The target, archaeal DNA-directed RNA polymerase subunit Rpo11 (possibly one domain of it): MPVKVLKNEGRELRLRISGESHTTLQLFRSRLNESKDVEYANYFQNHPDLDEPELYIRASEGKSAEKVFKRLCSDISKELSKLKL

The starting binder, a 121-residue nanobody: QVQLQESGGGLVQAGGSLRLSCTYSGQTDSIGTMGWFRQAPGKERETVATILLYVDVTQYADAVKGRFTISRDNAKDTVYLEMNSLKPEDTAVYYCASGRGLFNLGGYDNWGQGTQVTVSS

This is the structural model for those sequences.
Amino acid sequence: MPVKVLKNEGRELRLRISGESHTTLQLFRSRLNESKDVEYANYFQNHPDLDEPELYIRASEGKSAEKVFKRLCSDISKELSKLKL
Amino acid sequence: QVQLQESGGGLVQAGGSLRLSCTYSGQTDSIGTMGWFRQAPGKERETVATILLYVDVTQYADAVKGRFTISRDNAKDTVYLEMNSLKPEDTAVYYCASGRGLFNLGGYDNWGQGTQVTVSS
């Protein structure tokens, strides 16, 4: 439910992400655009009352956008698991 | 509100196997992360395994890698912990917990009541 795949075609991935803060979406954008495996990434929300944010990723040539996104999720999860409660 | 129910605990001989189940219900559409935790008598609760539900990214404590597997069944709203090659030091109360969003940034905010796992030598 938090993630719905809108487009998944090789180098391109478009996701609808719900229930995430602005901070989380900025983290996604920042991390993705720092990656050598990403040509371009951004998020947008056309109608905040009706639409949930969408994340777009275009991977670098020869790379899979889906694999790049899953690696990002794994990296962030590992970082968070090191934080003490 | 989210409600979690663990089952599948019990007494097992060392080297044996158990599968724990955690069924979640209520306002579950915001759940993005689930985890299994355990607490032995006199010890602090520790993470055993976690899963990001919608991308199936899993993490395991070093002590259980290669022996335990976390998985999910979306049709049953259930997360499992398959425990193999059990050791006496795995004896603990096992808890299921859930967190909101993709990464659980607010922490685990719903917990089950726990199920006892006892591994005898």

The site combined a helical surface of the target (T23, T24, L27, F28 and residues from F69 to L80) with the neighboring strands and loops, including the N-terminus and I17 to E20. At the start, binder CDR2 lay against target M1, P2, F69, C73, S74 and K78. From CDR3, L102 reached target V3, E20 and F28, while F103 and L105 rested on the helices. Residues are numbered sequentially along each chain, not by an antibody scheme.

All structures and effects on binding described here were computed, and none was measured in a laboratory. Each candidate was built from, and compared with, the best design so far, called the template.

F103V, in CDR3, was favored by the calculation. The phenylalanine had contacted target T24, F28, C73, I76 and L80, and valine kept F28, C73 and I76. The binder shifted, bringing its L52 against target S77, L102 against I17 and L105 against T24, although a backbone hydrogen bond from L102 to target E20 was lost. A smaller hydrophobic side chain may have let its neighbors settle more closely. This candidate became the template.

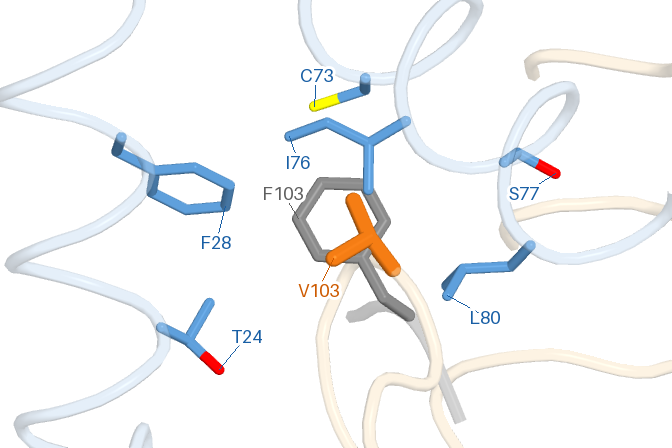
F103V among target T24, F28, C73, I76, S77 and L80, with the old side chain in gray, the new one in orange and target residues in blue. Throughout, dashed lines are the polar contacts of just the one model drawn; a bond that most other predictions lack is treated as absent in the text.

L102G+V103Y was far less likely to bind, by the model. These CDR3 residues had covered a hydrophobic patch, L102 on target M1, V3, I17 and F28, and V103 on F28, C73 and I76. The candidate could not be placed reliably. Glycine removed a nonpolar side chain while tyrosine added bulk and a hydroxyl, and either could have been responsible.

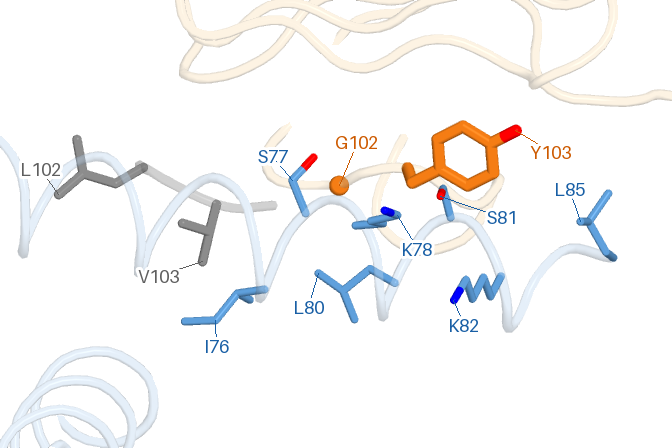
L102G+V103Y laid onto the template's pose, near target I76, S77, L80 and L85.

V55R was expected to reduce affinity sharply. In CDR2, the valine had sat against target F69 and C73, and with arginine no dependable binding arrangement emerged. A long, charged side chain was probably a poor match for this nonpolar spot, especially with target K70 nearby.

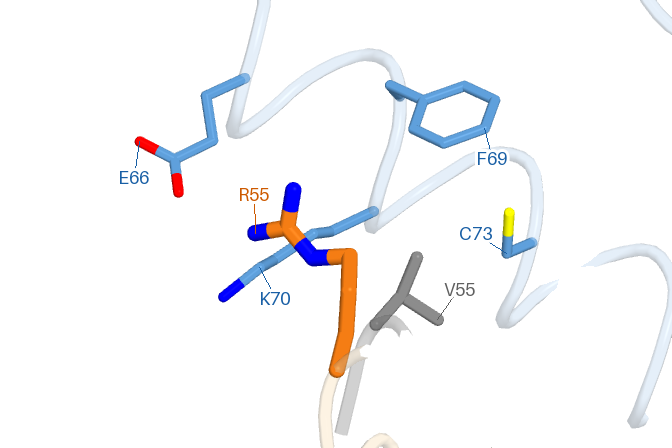
V55R laid onto the template's pose, beside target E66, F69, K70 and C73.

With L52A, predicted affinity was lower. This CDR2 leucine had reached target C73 and S77, whereas the alanine version left the binder's position uncertain. A methyl group was presumably too short to span the gap to the helix.

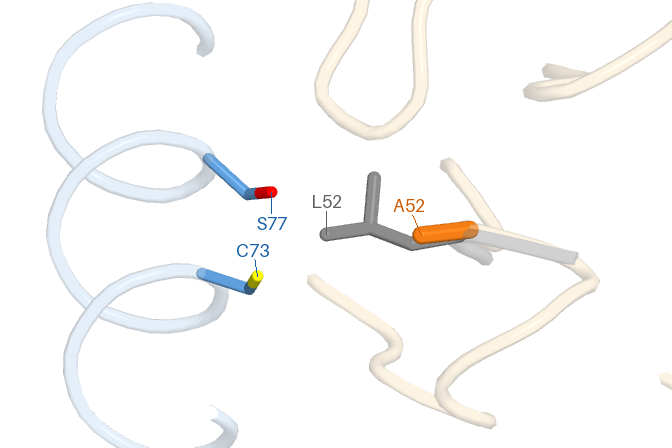
L52A opposite target C73 and S77.

D29Y, in CDR1, was predicted to boost binding. Aspartate had offered only a backbone-to-backbone hydrogen bond with target M1. Tyrosine preserved it and also lay against target P2, S18 and G19, suggesting that the broad ring made use of surface the short acid could not cover. Binder L102 regained its bond to target E20 and L105 reached T23, while Y54 left target P2 and L102 left V3. The substitution was carried forward.

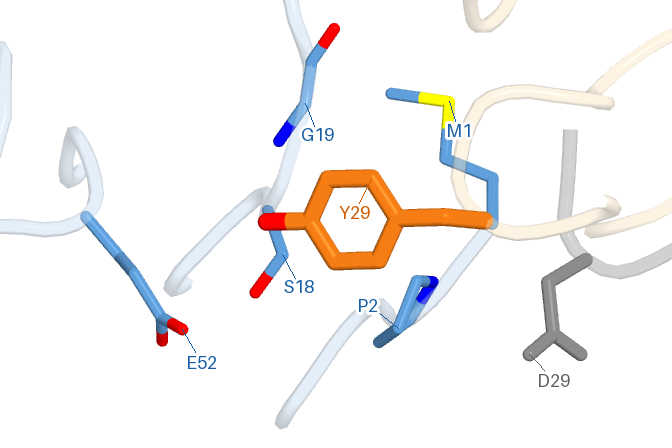
D29Y with target M1, P2, S18, G19 and E52.

G101I was strongly disfavored by the calculation. The CDR3 glycine had only grazed target M1 and E20, yet with isoleucine the model found no convincing complex. Light contact need not mean spare room: glycine may have allowed a close approach, or a backbone turn, that a branched residue could not.

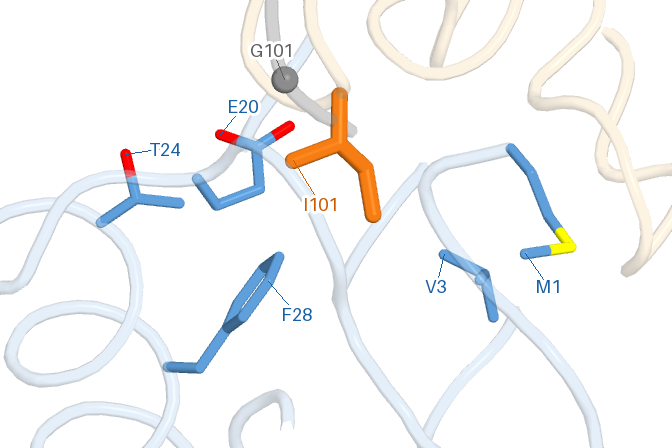
G101I near target M1, V3, E20, T24 and F28.

N104G+Y108W was expected to enhance affinity. Both substitutions lay in CDR3, at the margin of the interface. Position 104 brushed target L80 before and after, and tryptophan just reached target L85, where tyrosine had made no consistent contact. Such small differences did not explain the gain or show which substitution supplied it. The pair joined the template.

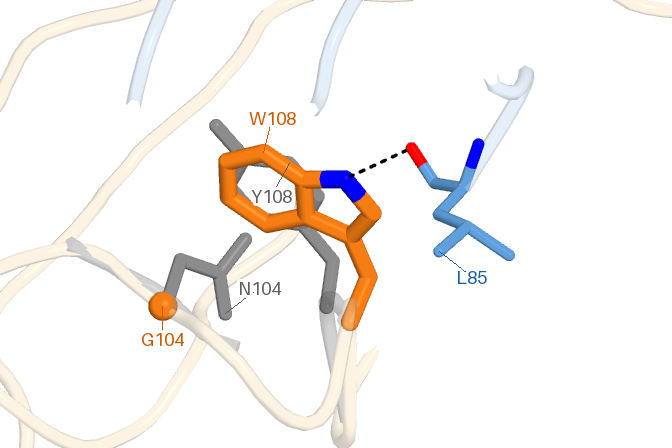
N104G+Y108W with target L85.

G101R+L105W was predicted to diminish binding greatly. Arginine formed a salt bridge with target E20, and tryptophan a hydrogen bond with target S81. However, L105 had fitted against target T23, T24, L27 and L80, and the larger ring retained only L80. The binder moved, its L102 leaving target I17 and V57 leaving K70. The new polar bonds apparently did not compensate for the disturbed packing, though the blame could not be assigned to either substitution.

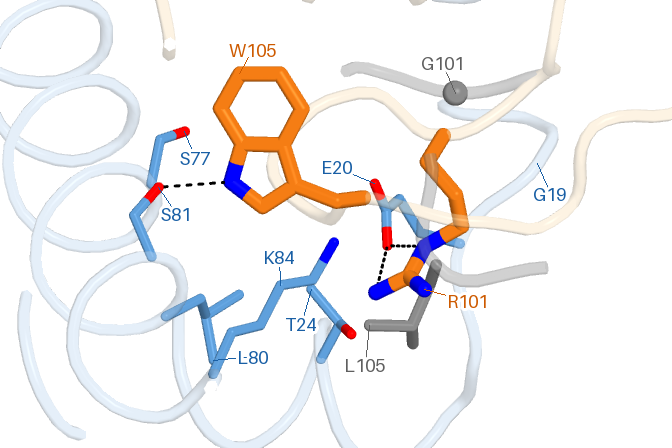
G101R+L105W near target E20, T24, L80 and S81, with the template laid onto the new pose.

The calculation disfavored L52V. Valine still met target S77 but fell short of C73. Nearby contacts rearranged, with binder V55 replacing V57 on target K70 and Y54 reaching F69, while L105 lost target L27. As with alanine, insufficient reach was a plausible cause.

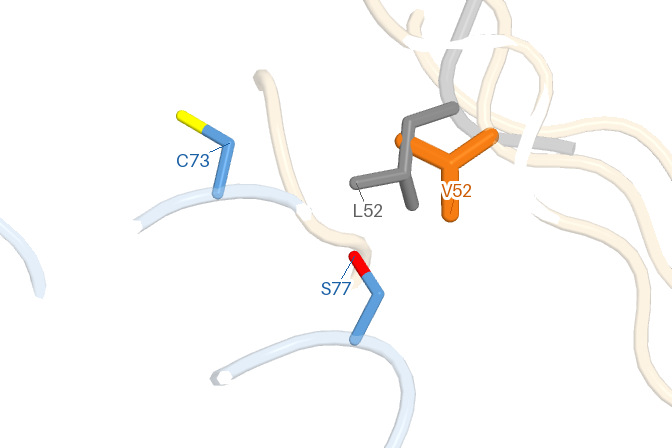
L52V opposite target C73 and S77.

For G104N+L105I, predicted affinity was much lower. The restored asparagine skimmed target L80 just as glycine had. Isoleucine kept only T24 from the leucine's patch of target T23, T24, L27 and L80, and binder V57 lost target K70. Isoleucine branches closer to the backbone than leucine, so it may have had the wrong shape despite similar hydrophobicity, although the asparagine could also have contributed.

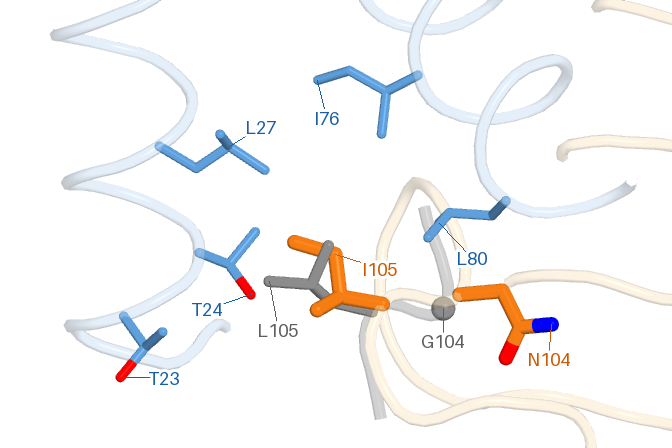
G104N+L105I with target T23, T24, L27, I76 and L80.

Y54P+V57T made the binder much less likely to bind, by the model. In CDR2, Y54 had covered target M1 and V3, and V57 had met target K70 and S74. No trustworthy placement remained. Proline removed the aromatic ring and constrained the backbone, probably a greater disruption than threonine's added hydroxyl, but the two were not tested apart.

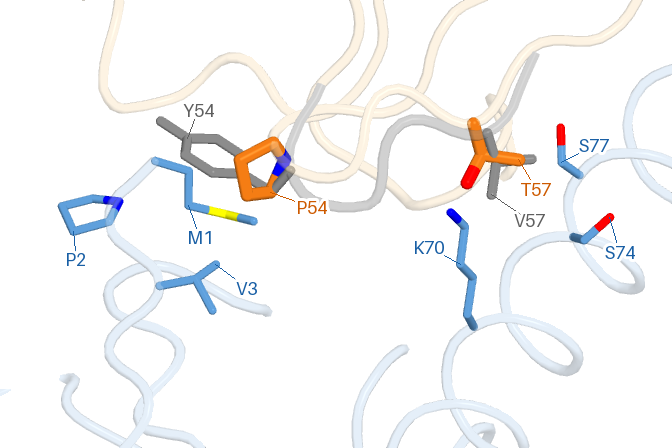
Y54P+V57T laid onto the template's pose, near target M1, V3, K70 and S74.

L105G+W108I was expected to reduce affinity substantially. Glycine gave up the leucine's hold on target T23, T24 and L27 and hardly reached L80. Isoleucine made firmer contact with target L85 than tryptophan had, and binder L102 gained target C73. These additions seemed a poor exchange for leaving the helical patch uncovered.

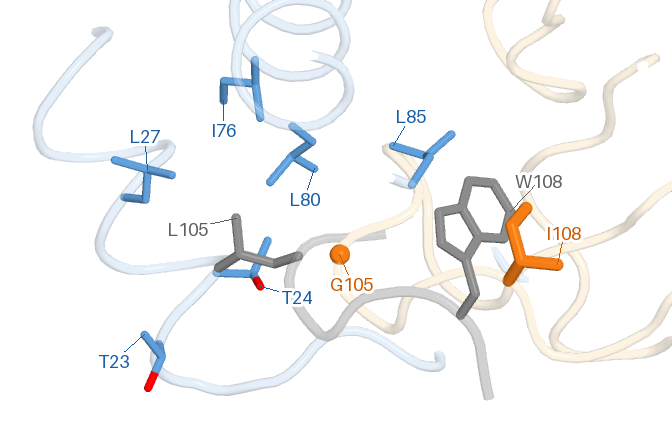
L105G+W108I with target T23, T24, L27, L80 and L85.

Y29N+L52R was heavily disfavored by the calculation. It replaced both the ring on target P2 and S18 and the leucine on target C73 and S77, and the model could not settle on a complex. Losing the ring or forcing a charge against the helix might each have accounted for this.

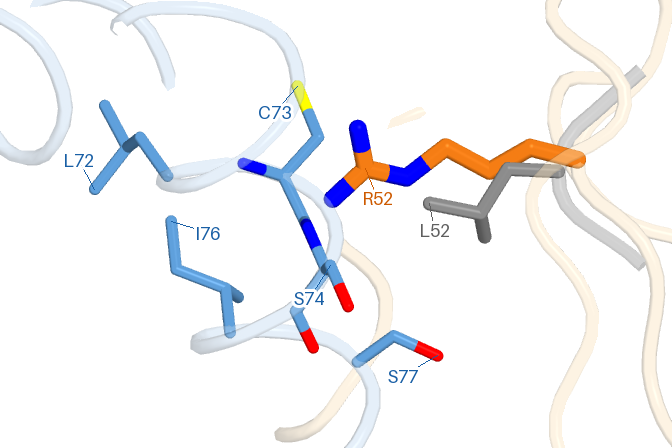
The L52R substitution laid onto the template's pose, beside target C73, S74, I76 and S77.

G99R was predicted to diminish binding. Neither residue at this CDR3 position touched the target consistently, so the effect was probably indirect, perhaps through the shape of the loop. Binder V55 lost target C73, V57 lost K70 and L105 lost L27. There were gains too, including a hydrogen bond from binder Q59 to target S81, but evidently not enough.

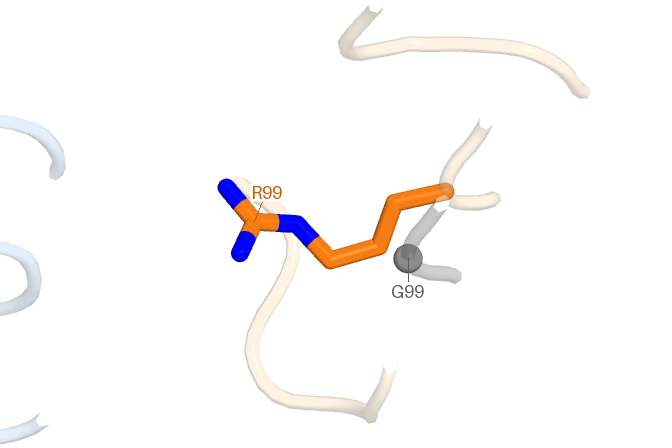
G99R, with no target residue close enough to be drawn.

Predicted affinity was lower for Y29S+V57D. Serine maintained the backbone bond to target M1 but not the ring's contacts with P2 and S18. Aspartate traded the valine's packing on target K70 and S74 for a hydrogen bond to S74. As the binder shifted, its Y54 gained target F69 and K70, while L52 left C73 and L105 left L27. Both substitutions removed nonpolar surface, and either may have mattered.

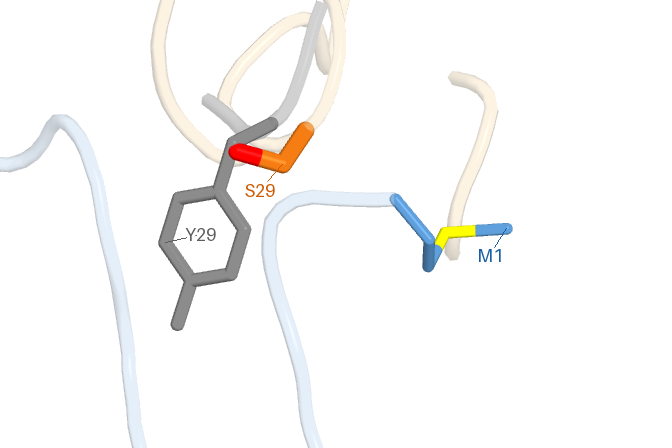
The Y29S substitution beside target M1, with the template laid onto the new pose.

Y29F+Q59D was less likely to bind, by the model. Phenylalanine also kept the bond to target M1 while losing P2 and S18, hinting that tyrosine's hydroxyl helped to seat the ring. In CDR2, glutamine had lain along target S77 and K78. The shorter aspartate contacted only K78, forming no salt bridge despite its opposite charge. The separate costs remained unknown.

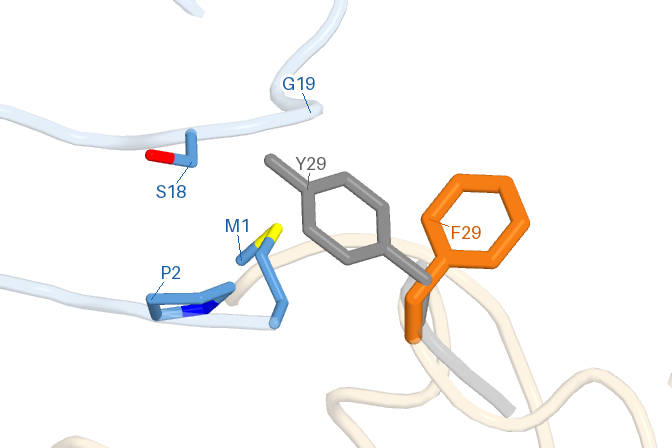
The Y29F substitution with target M1, P2, S18 and G19.

L52Q left predicted affinity about the same. Glutamine lost target S77 but stayed against C73 and hydrogen-bonded to its backbone. Binder V57 also gained target C73, while L102 lost I17. Set beside alanine and valine, this suggested that reaching C73 mattered more than being strictly hydrophobic. The template kept its leucine.

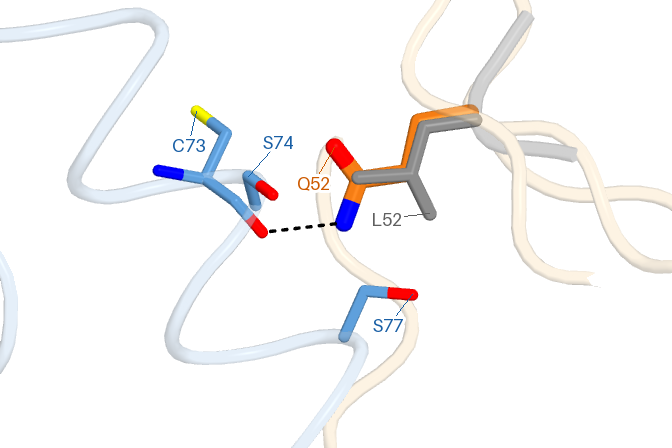
L52Q with target C73, S74 and S77.

V57L+Q59A was expected to reduce affinity. Leucine contacted target S74 and K78 instead of K70 and S74, and alanine gave up the glutamine's contacts with target S77 and K78. The binder repositioned, with Y54 gaining target F69 and K70, but L52 and V55 both lost C73 and L105 lost L27. The altered CDR2 may have sat less well along the helix.

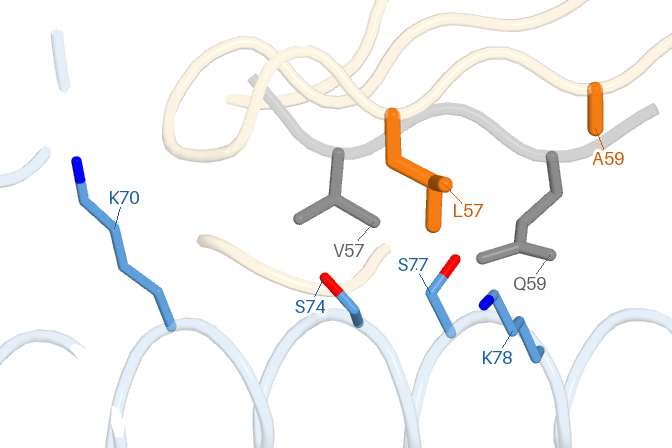
V57L+Q59A along target K70, S74, S77 and K78.

G104N, on its own, was disfavored by the calculation. Both residues merely brushed target L80, so contacts offered no explanation, though glycine may have eased the turn between V103 and L105. This reversal showed that glycine contributed in the presence of W108. Its milder penalty than G104N+L105I also implied that the isoleucine had carried a cost of its own.

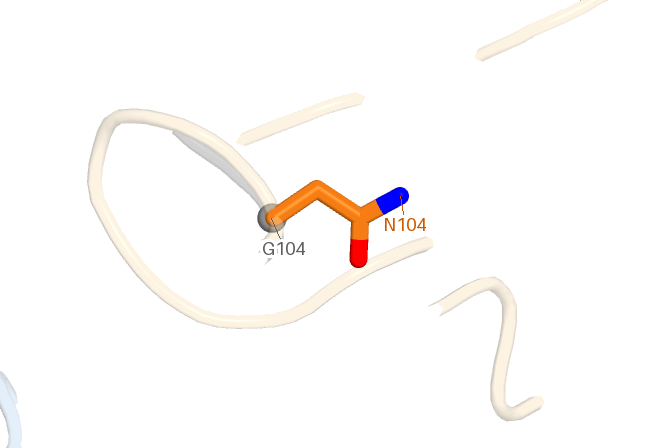
G104N, with no target residue near enough to appear.

The best design overall carried D29Y+F103V+N104G+Y108W. It was predicted to bind far better than the starting nanobody, with moderate confidence in the modelled interface.

Its sequence: QVQLQESGGGLVQAGGSLRLSCTYSGQTYSIGTMGWFRQAPGKERETVATILLYVDVTQYADAVKGRFTISRDNAKDTVYLEMNSLKPEDTAVYYCASGRGLVGLGGWDNWGQGTQVTVSS

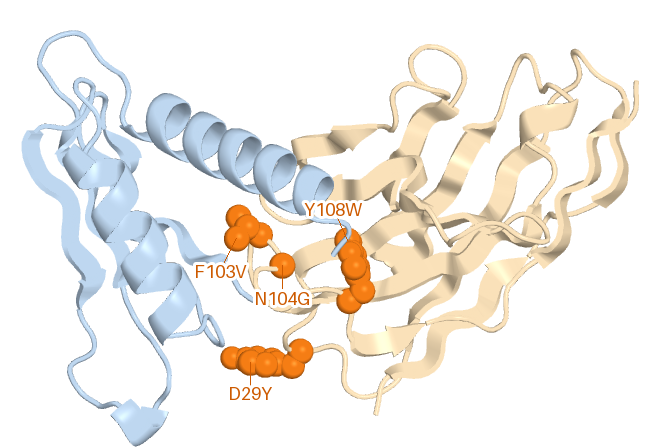
The final complex, with the target in pale blue, the binder in pale orange and side chains that differ from the start as orange spheres.

The predictions favored a closely fitted, largely nonpolar CDR3: leucine at binder position 102 against target M1, I17, F28 and F69, compact valine at 103 against F28, C73 and I76, and leucine at 105 across T23, T24, L27 and L80. Glycine was preferred at the supporting positions 99, 101 and 104, while the value of W108 alone stayed unresolved.

In CDR2, the model favored an uncharged side chain at 52 long enough to reach target C73, either leucine or glutamine, and a small hydrophobic one at 55 against F69 and C73. Binder Y54, V57 and Q59 appeared worth keeping, although they were only changed in pairs. In CDR1, tyrosine at 29 was favored over target P2 and S18, alongside backbone bonds from binder Y29 and I31 to target M1. The predictions argued against shortening 52, putting arginine at 55, enlarging the CDR3 glycines, and giving up fitted packing for an isolated salt bridge or hydrogen bond.